Q: What are the target and the starting binder?

A: The target is the transcriptional regulator Spx from Lactococcus taiwanensis: MIKFYFTTSSGSCRKAKAWLLKNNLPFEEINLKTTRLTKEELLHILSLTQNGTHEIISKGGKAYKSLSVDLEQMTLNELFDVLNQNRLLLKRPLLVDEDRLLIGYNEDDIRKFIPRHIRRIHKAQIDQQLSQEILQYN

The binder is a nanobody, numbered sequentially rather than by an antibody scheme: EVQLVESGGGLVQPGGSLRLSCAASGGLSGIKALGWFRQAPGKEREFVAAIILKNRLTAYADSVKGRFTISADNSKNTAYLQMNSLKPEDTAVYYCAKNLYGRDKDWGQGTLVTVSS

Predicted complex (target, then binder):
Amino acid sequence: MIKFYFTTSSGSCRKAKAWLLKNNLPFEEINLKTTRLTKEELLHILSLTQNGTHEIISKGGKAYKSLSVDLEQMTLNELFDVLNQNRLLLKRPLLVDEDRLLIGYNEDDIRKFIPRHIRRIHKAQIDQQLSQEILQYN
Amino acid sequence: EVQLVESGGGLVQPGGSLRLSCAASGGLSGIKALGWFRQAPGKEREFVAAIILKNRLTAYADSVKGRFTISADNSKNTAYLQMNSLKPEDTAVYYCAKNLYGRDKDWGQGTLVTVSS
């Protein structure tokens, strides 16, 4: 099950939701303005990053500029408290399942959430179509 | 399939210490995070502590912060929960889990910790 962390005012979140619906992928909506993160959720998200906290923090917004402390120096417990006091510090959207994390909308990267067996079917269909096109010109 | 076996529980006086172990069959390789949870009689399971194995970042429930320490030893394929300054409120069955995502965690059988005078 994909967890979709979003806000309603974000165009990138609307694009990601539309993509999930178009591809018939089940997902749970988590509105960042109304829903607190659990420590389990935060730890899972961070375990899927390559470089940790800075990958998921929006540094260009008012929420970040009002902080008096360096987020990269915080313990996970401190980060958890700060994020739950101001969840708009998180980049949006976040798409999370057991093994995969997408930070922000990217039309190529989001395809990793399509089940692997479906991706293999699409590749085989593309290869067959290309082979038929090559034969047509030769 | 990885199986987790908890051990190290027992009866201890208030203020005492115990170290719980979580042995992973097949090793810690491929596990991204390990968590400890506990369930007191008549209560739901609650989060206690977790460690991200890649970078050793840890988190703790507020009720155990400063008293409990989670760690892992890859050479022994084991995660540990060091519990100091134990209180009667810490009495519970303690469970190790390797999957922190969602509701369907891979639990061990649990180990009972009783803190009583």

Q: Where do they meet?

A: The site spans the target's helical residues K39, E40, L43, H44, L46, S47, L48, L76 and N77, strand residue K3, and loop residues M1, T49, Q50, D97 and E98. The binder's CDR2 covers the leucine-rich patch, its framework meets target K39 and E40, and CDR3 reaches toward target H44 and E98. All structures and outcomes here are a model's predictions, plausible but untested by experiment.

Q: Binder Y101, in CDR3, hydrogen-bonds to the backbone of target M1 and lies against target K3, H44, D97 and E98. What does Y101P do?

A: Predicted binding is reduced relative to the starting design, which remains the incumbent, or best design so far. The variant has no reliable pose. Proline removes the aromatic ring and restricts the backbone, which the loop in this form may not tolerate.

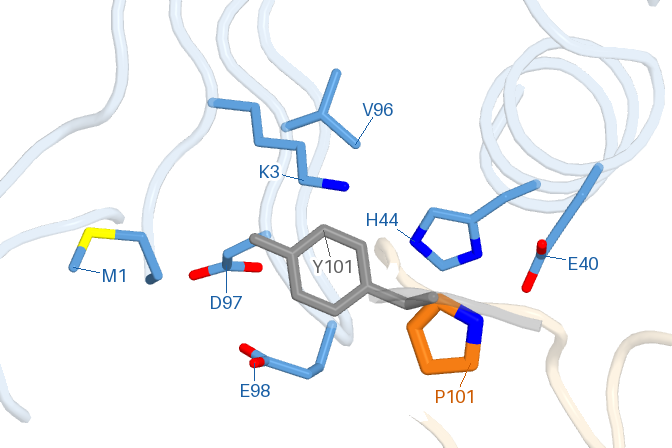
Y101P near target M1, K3, H44 and E98, with the old side chain gray, the new one orange and target residues blue. In every panel, a dashed line is a polar contact in that particular model; only those that persist from model to model count as bonds in the text.

Q: What about I52V+L100I+Y101E? Binder I52, in CDR2, rests on target L43, L46 and S47, while binder L100 grazes target E40 and L43, and Y101 sits as before.

A: Together they reduce predicted binding, and the model cannot place the binder with confidence. Glutamate near target D97 and E98 could be repelled, but no single change can be blamed.

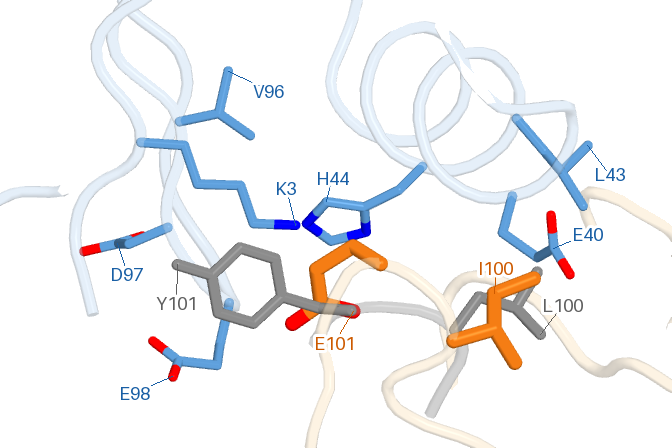
Y101E and L100I near target E40, L43, D97 and E98.

Q: And I52F, at that same contact with target L43, L46 and S47?

A: Predicted binding is reduced, with no dependable pose. Phenylalanine is hydrophobic too, but its ring may be too bulky for the space against the helix.

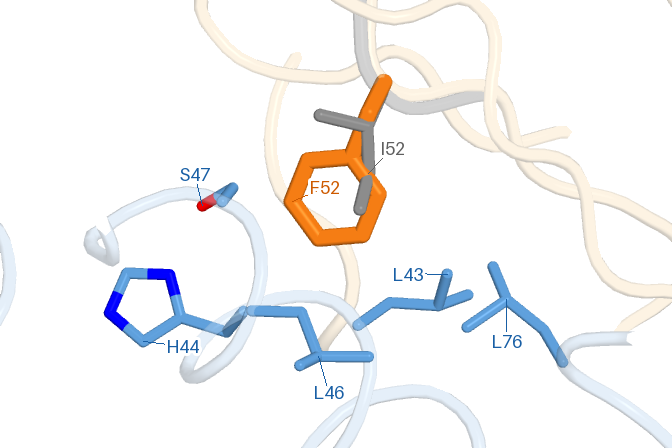
I52F overlaid on the incumbent's pose, beside target L43, L46 and S47.

Q: Binder K32, in CDR1, leans on target L48. How does K32Y fare?

A: It reduces predicted binding and leaves the pose uncertain. This spot may prefer a flexible, positive side chain to a rigid ring.

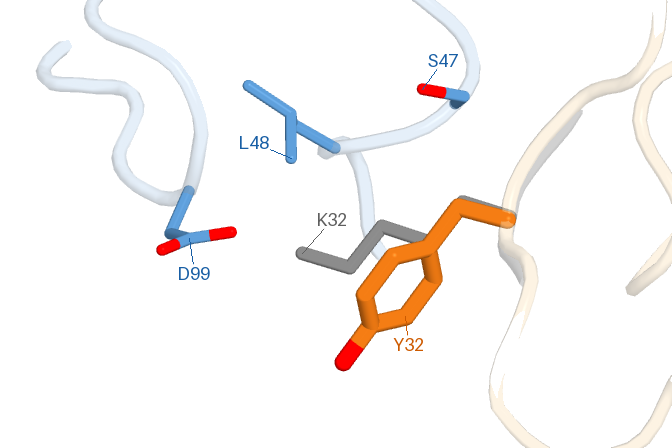
K32Y overlaid on the incumbent's pose, beside target S47, L48 and D99.

Q: What if Y101S replaces the tyrosine lying between target M1, K3, H44, D97 and E98?

A: Predicted binding is reduced, and no clear pose emerges. Serine keeps a hydroxyl but probably lacks the reach to stand in for tyrosine in this loop.

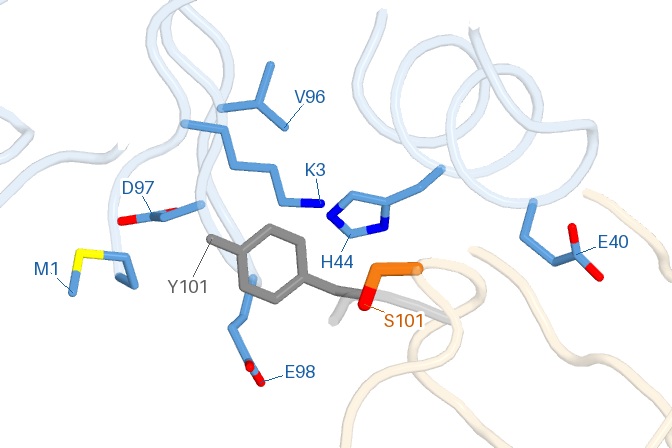
Y101S near target M1, K3, H44 and E98.

Q: Binder N99, in CDR3, hydrogen-bonds to target E98. What follows from N99T?

A: Predicted binding is greatly improved, and this variant becomes the incumbent. Threonine touches target E98 without the hydrogen bond. Binder F47 also loses contact with target K39 and L43, and binder Y60 loses its backbone bond to target N77. These contacts do not explain the gain; perhaps the short, branched side chain steadies CDR3.

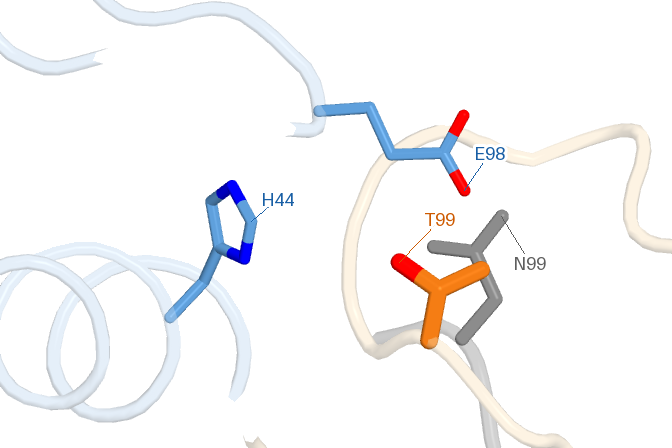
N99T beside target H44 and E98.

Q: With T99 in place, binder Y101 still bonds to target M1 and contacts target K3, H44, D97 and E98. What does Y101P do here?

A: It sharply reduces predicted binding, with no trustworthy pose. The loop at this stage seems to depend on the tyrosine.

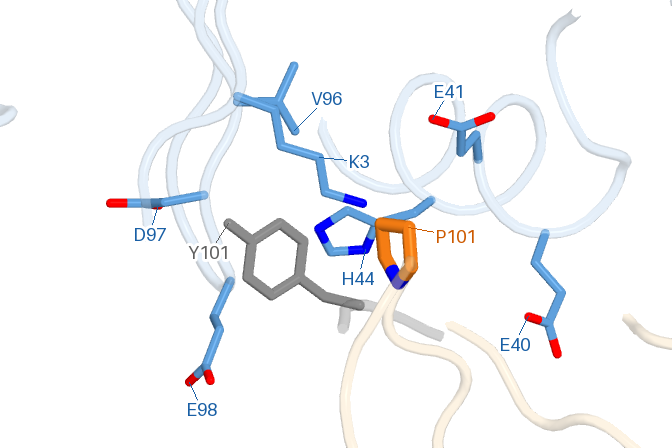
Y101P near target K3, H44, D97 and E98.

Q: Binder A33, in CDR1, only brushes target S47. How about A33N?

A: Predicted binding is much reduced. Asparagine contacts and hydrogen-bonds to target S47, and binder F47 regains target K39, but binder T99 loses target E98. The larger side chain may displace CDR3, so an added hydrogen bond need not be a net gain.

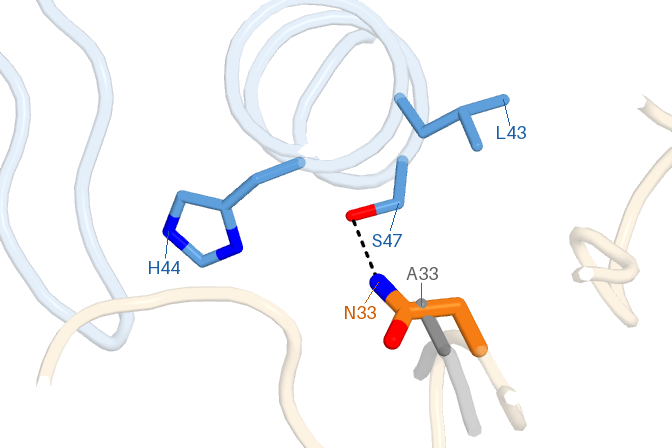
A33N beside target L43, H44 and S47.

Q: What does K32R make of the binder's contact with target L48?

A: Predicted binding is essentially unchanged, so the incumbent keeps lysine. Arginine touches target S47 and L48, bonds to the backbone of target E98 and forms a salt bridge with target D99. Binder F47 regains target K39, while binder T99 loses target E98. The gains may be offset by that loss or by the cost of immobilizing a long side chain.

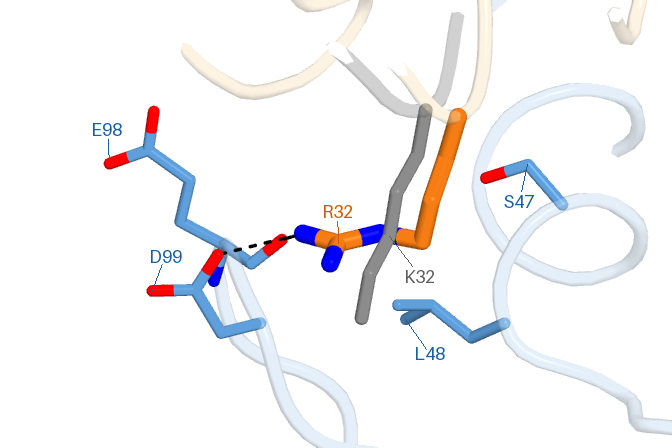
K32R beside target S47, L48, E98 and D99.

Q: Consider T58A+L100G+G102S. Binder T58, in CDR2, skims target L76; in CDR3, L100 now rests on target L43 and G102 has no consistent contact.

A: This combination improves predicted binding and becomes the incumbent. The backbones of binder G100 and S102 hydrogen-bond to target E40 and E98 respectively, while A58 only grazes target L43, L76 and N77.

Elsewhere, binder K32 gains target S47, F47 gains target K39, and A50 takes over from A59 against target L43. Binder T99 loses target E98, and Y101 loses its bond to target M1. CDR3 seems to resettle with its backbone facing the acidic side chains, though the credit cannot be divided among the changes.

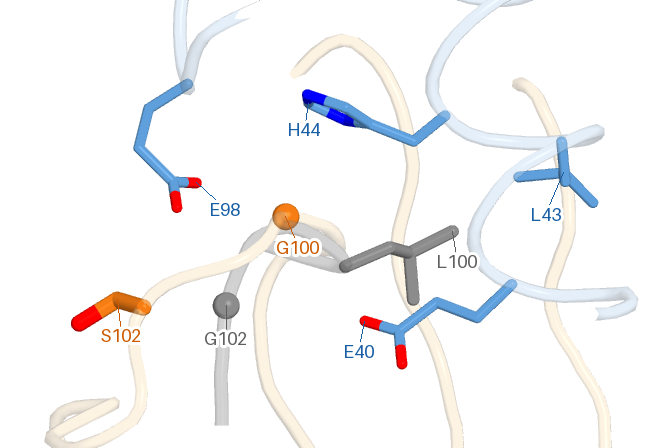
L100G and G102S near target E40, L43, H44 and E98.

Q: Binder S102 now bonds through its backbone to target E98. What happens with S102Y?

A: Predicted binding is strongly reduced. Tyrosine touches target E98, but the backbone bond disappears, as do the hydrogen bonds from binder T99 to target H44 and from binder G100 to target E40. The ring probably pushes the loop out of position.

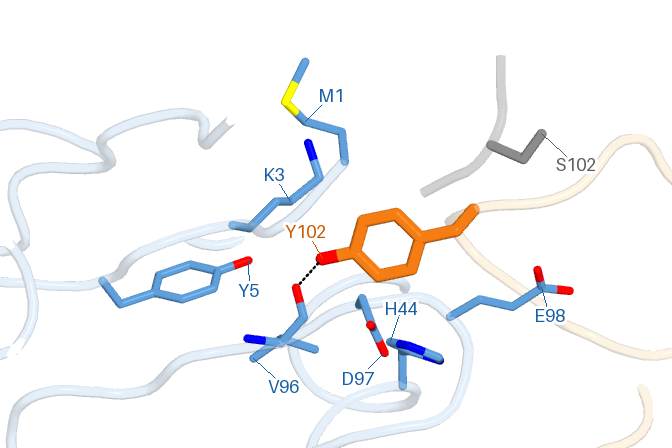
S102Y near target K3, H44, D97 and E98.

Q: In the incumbent, binder Y101 contacts target K3, E41, H44, V96 and D97, hydrogen-bonds to target Y5, and bonds through its backbone to target E98. What does Y101P do in this setting?

A: Predicted binding is improved, and the proline is carried forward in a new incumbent. It lies against target K3, D97 and E98, without the tyrosine's hydrogen bonds. Now flanked by G100 and S102, proline may fix a useful turn that the earlier loop could not adopt. The same change can have opposite effects in different backgrounds.

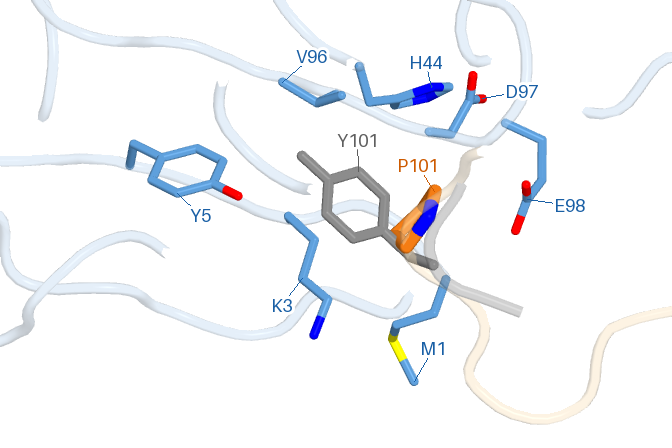
Y101P beside target K3, Y5, D97 and E98.

Q: How does A59I+T99H+K105Y compare? Binder A59, in CDR2, lightly touches target L43, L76 and N77. In CDR3, T99 contacts target E40 and H44, hydrogen-bonding to the latter, and K105 forms a salt bridge with target E40.

A: Predicted binding is reduced by a wide margin, and the pose is unresolved. Added bulk or the loss of lysine's charge could be responsible, but the effects cannot be separated.

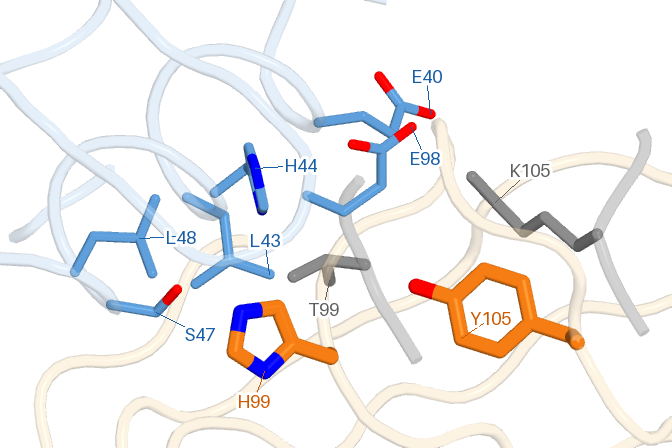
T99H and K105Y near target E40, L43, H44 and E98.

Q: And I52V+G100I+P101G? Binder I52 sits on target L43, L46 and S47, G100 bonds to target E40, and P101 meets target K3, D97 and E98.

A: The result is greatly reduced predicted binding, with no credible pose. Valine offers less hydrophobic surface, and the other changes alter where CDR3 can bend. Any of them might contribute.

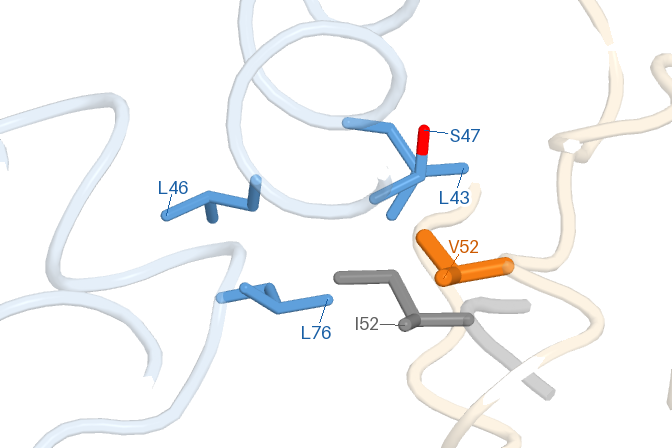
I52V beside target L43, L46, S47 and L76.

Q: T99N restores the original residue where the binder's threonine touches target E40 and bonds to target H44. What is the effect?

A: Predicted binding is heavily reduced, and the binder has no settled placement. Threonine thus outperforms asparagine in both the original and the remodelled loop, plausibly because its compact, branched shape suits the space beside target H44.

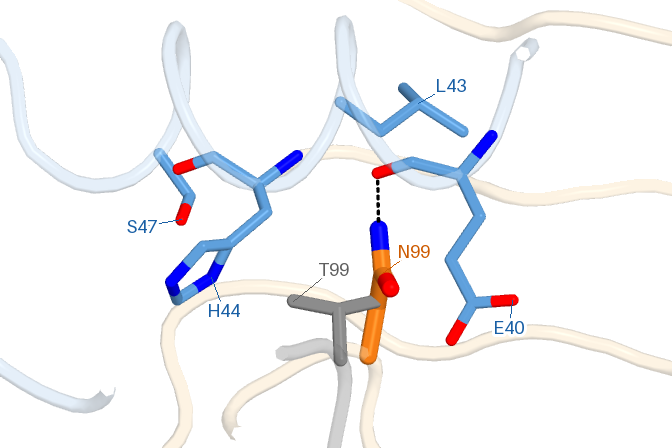
T99N near target E40, L43 and H44.

Q: Binder I52 still covers target L43, L46 and S47. How does I52F fare on this incumbent?

A: It reduces predicted binding substantially, again without a reliable pose. Remodelling CDR3 apparently makes no room for a ring here.

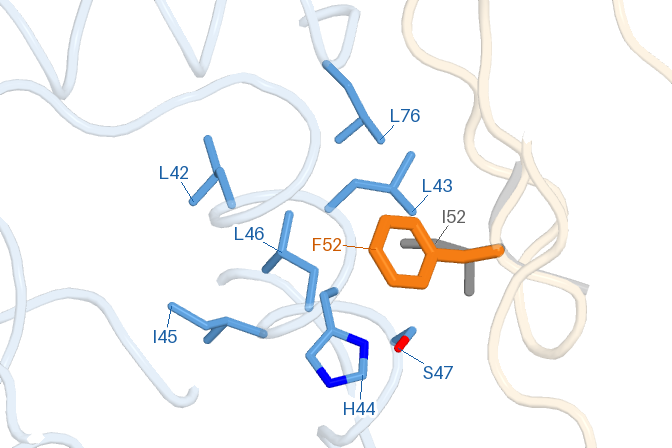
I52F overlaid on the incumbent's pose, beside target L43, L46, S47 and L76.

Q: Binder R103, in CDR3, makes no lasting contact with the target. What about R103W?

A: Predicted binding is far reduced, and the pose becomes uncertain. Direct contacts offer no explanation. Arginine may support the loop's shape or supply positive charge near an acidic surface.

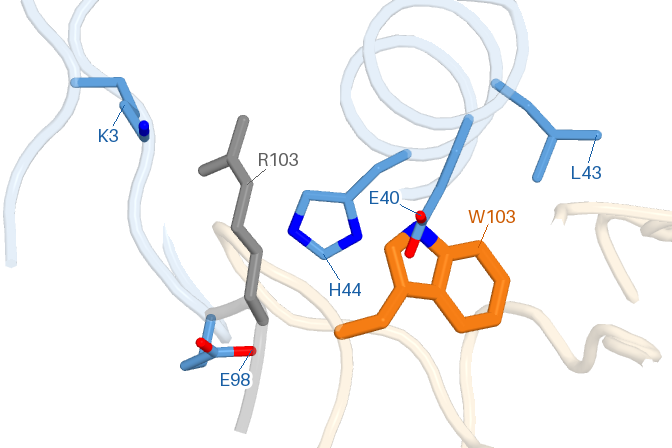
R103W overlaid on the incumbent's pose, near target E40, H44 and E98.

Q: Which design comes out best overall?

A: The one carrying T58A+N99T+L100G+Y101P+G102S, with a confidently modelled interface and greatly improved predicted binding over the start: EVQLVESGGGLVQPGGSLRLSCAASGGLSGIKALGWFRQAPGKEREFVAAIILKNRLAAYADSVKGRFTISADNSKNTAYLQMNSLKPEDTAVYYCAKTGPSRDKDWGQGTLVTVSS

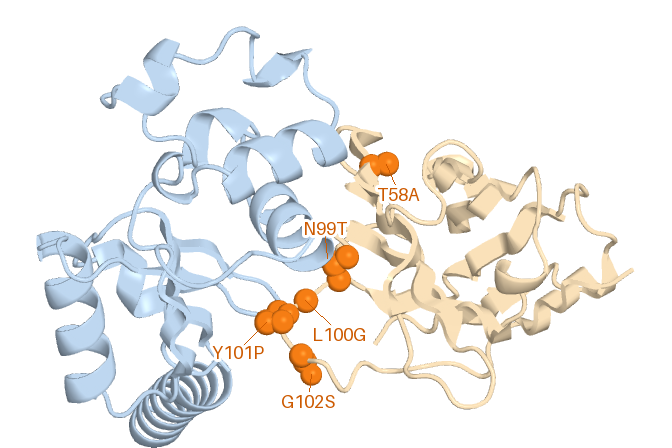
The final complex, with the target pale blue, the binder pale orange and side chains that differ from the start as orange spheres.

Q: What does this target want from a binder?

A: The predictions favor aliphatic side chains over its leucine patch: binder I52 on target L43, L46 and S47, A50 on target L43, and L57 on target L76. Around them, binder F37 and F47 meet target E40, D62 pairs with target K39, and K105 pairs with target E40. Binder K54 bonds to the backbone of target Q50, and the Y60 backbone to target N77. Most of these positions are never varied alone, so their roles are inferred from contacts.

In CDR3, the predictions favor threonine at 99 against target H44, followed by a compact G100, P101, S102 turn whose backbone bonds to target E40 and E98. Proline helps only in that remodelled loop. Lysine and arginine serve about equally at binder position 32.

The predictions disfavor the aromatic replacements tried at binder positions 32, 52, 102 and 103, and asparagine at 33 or 99. A well-fitting loop appears to matter more than extra contacts.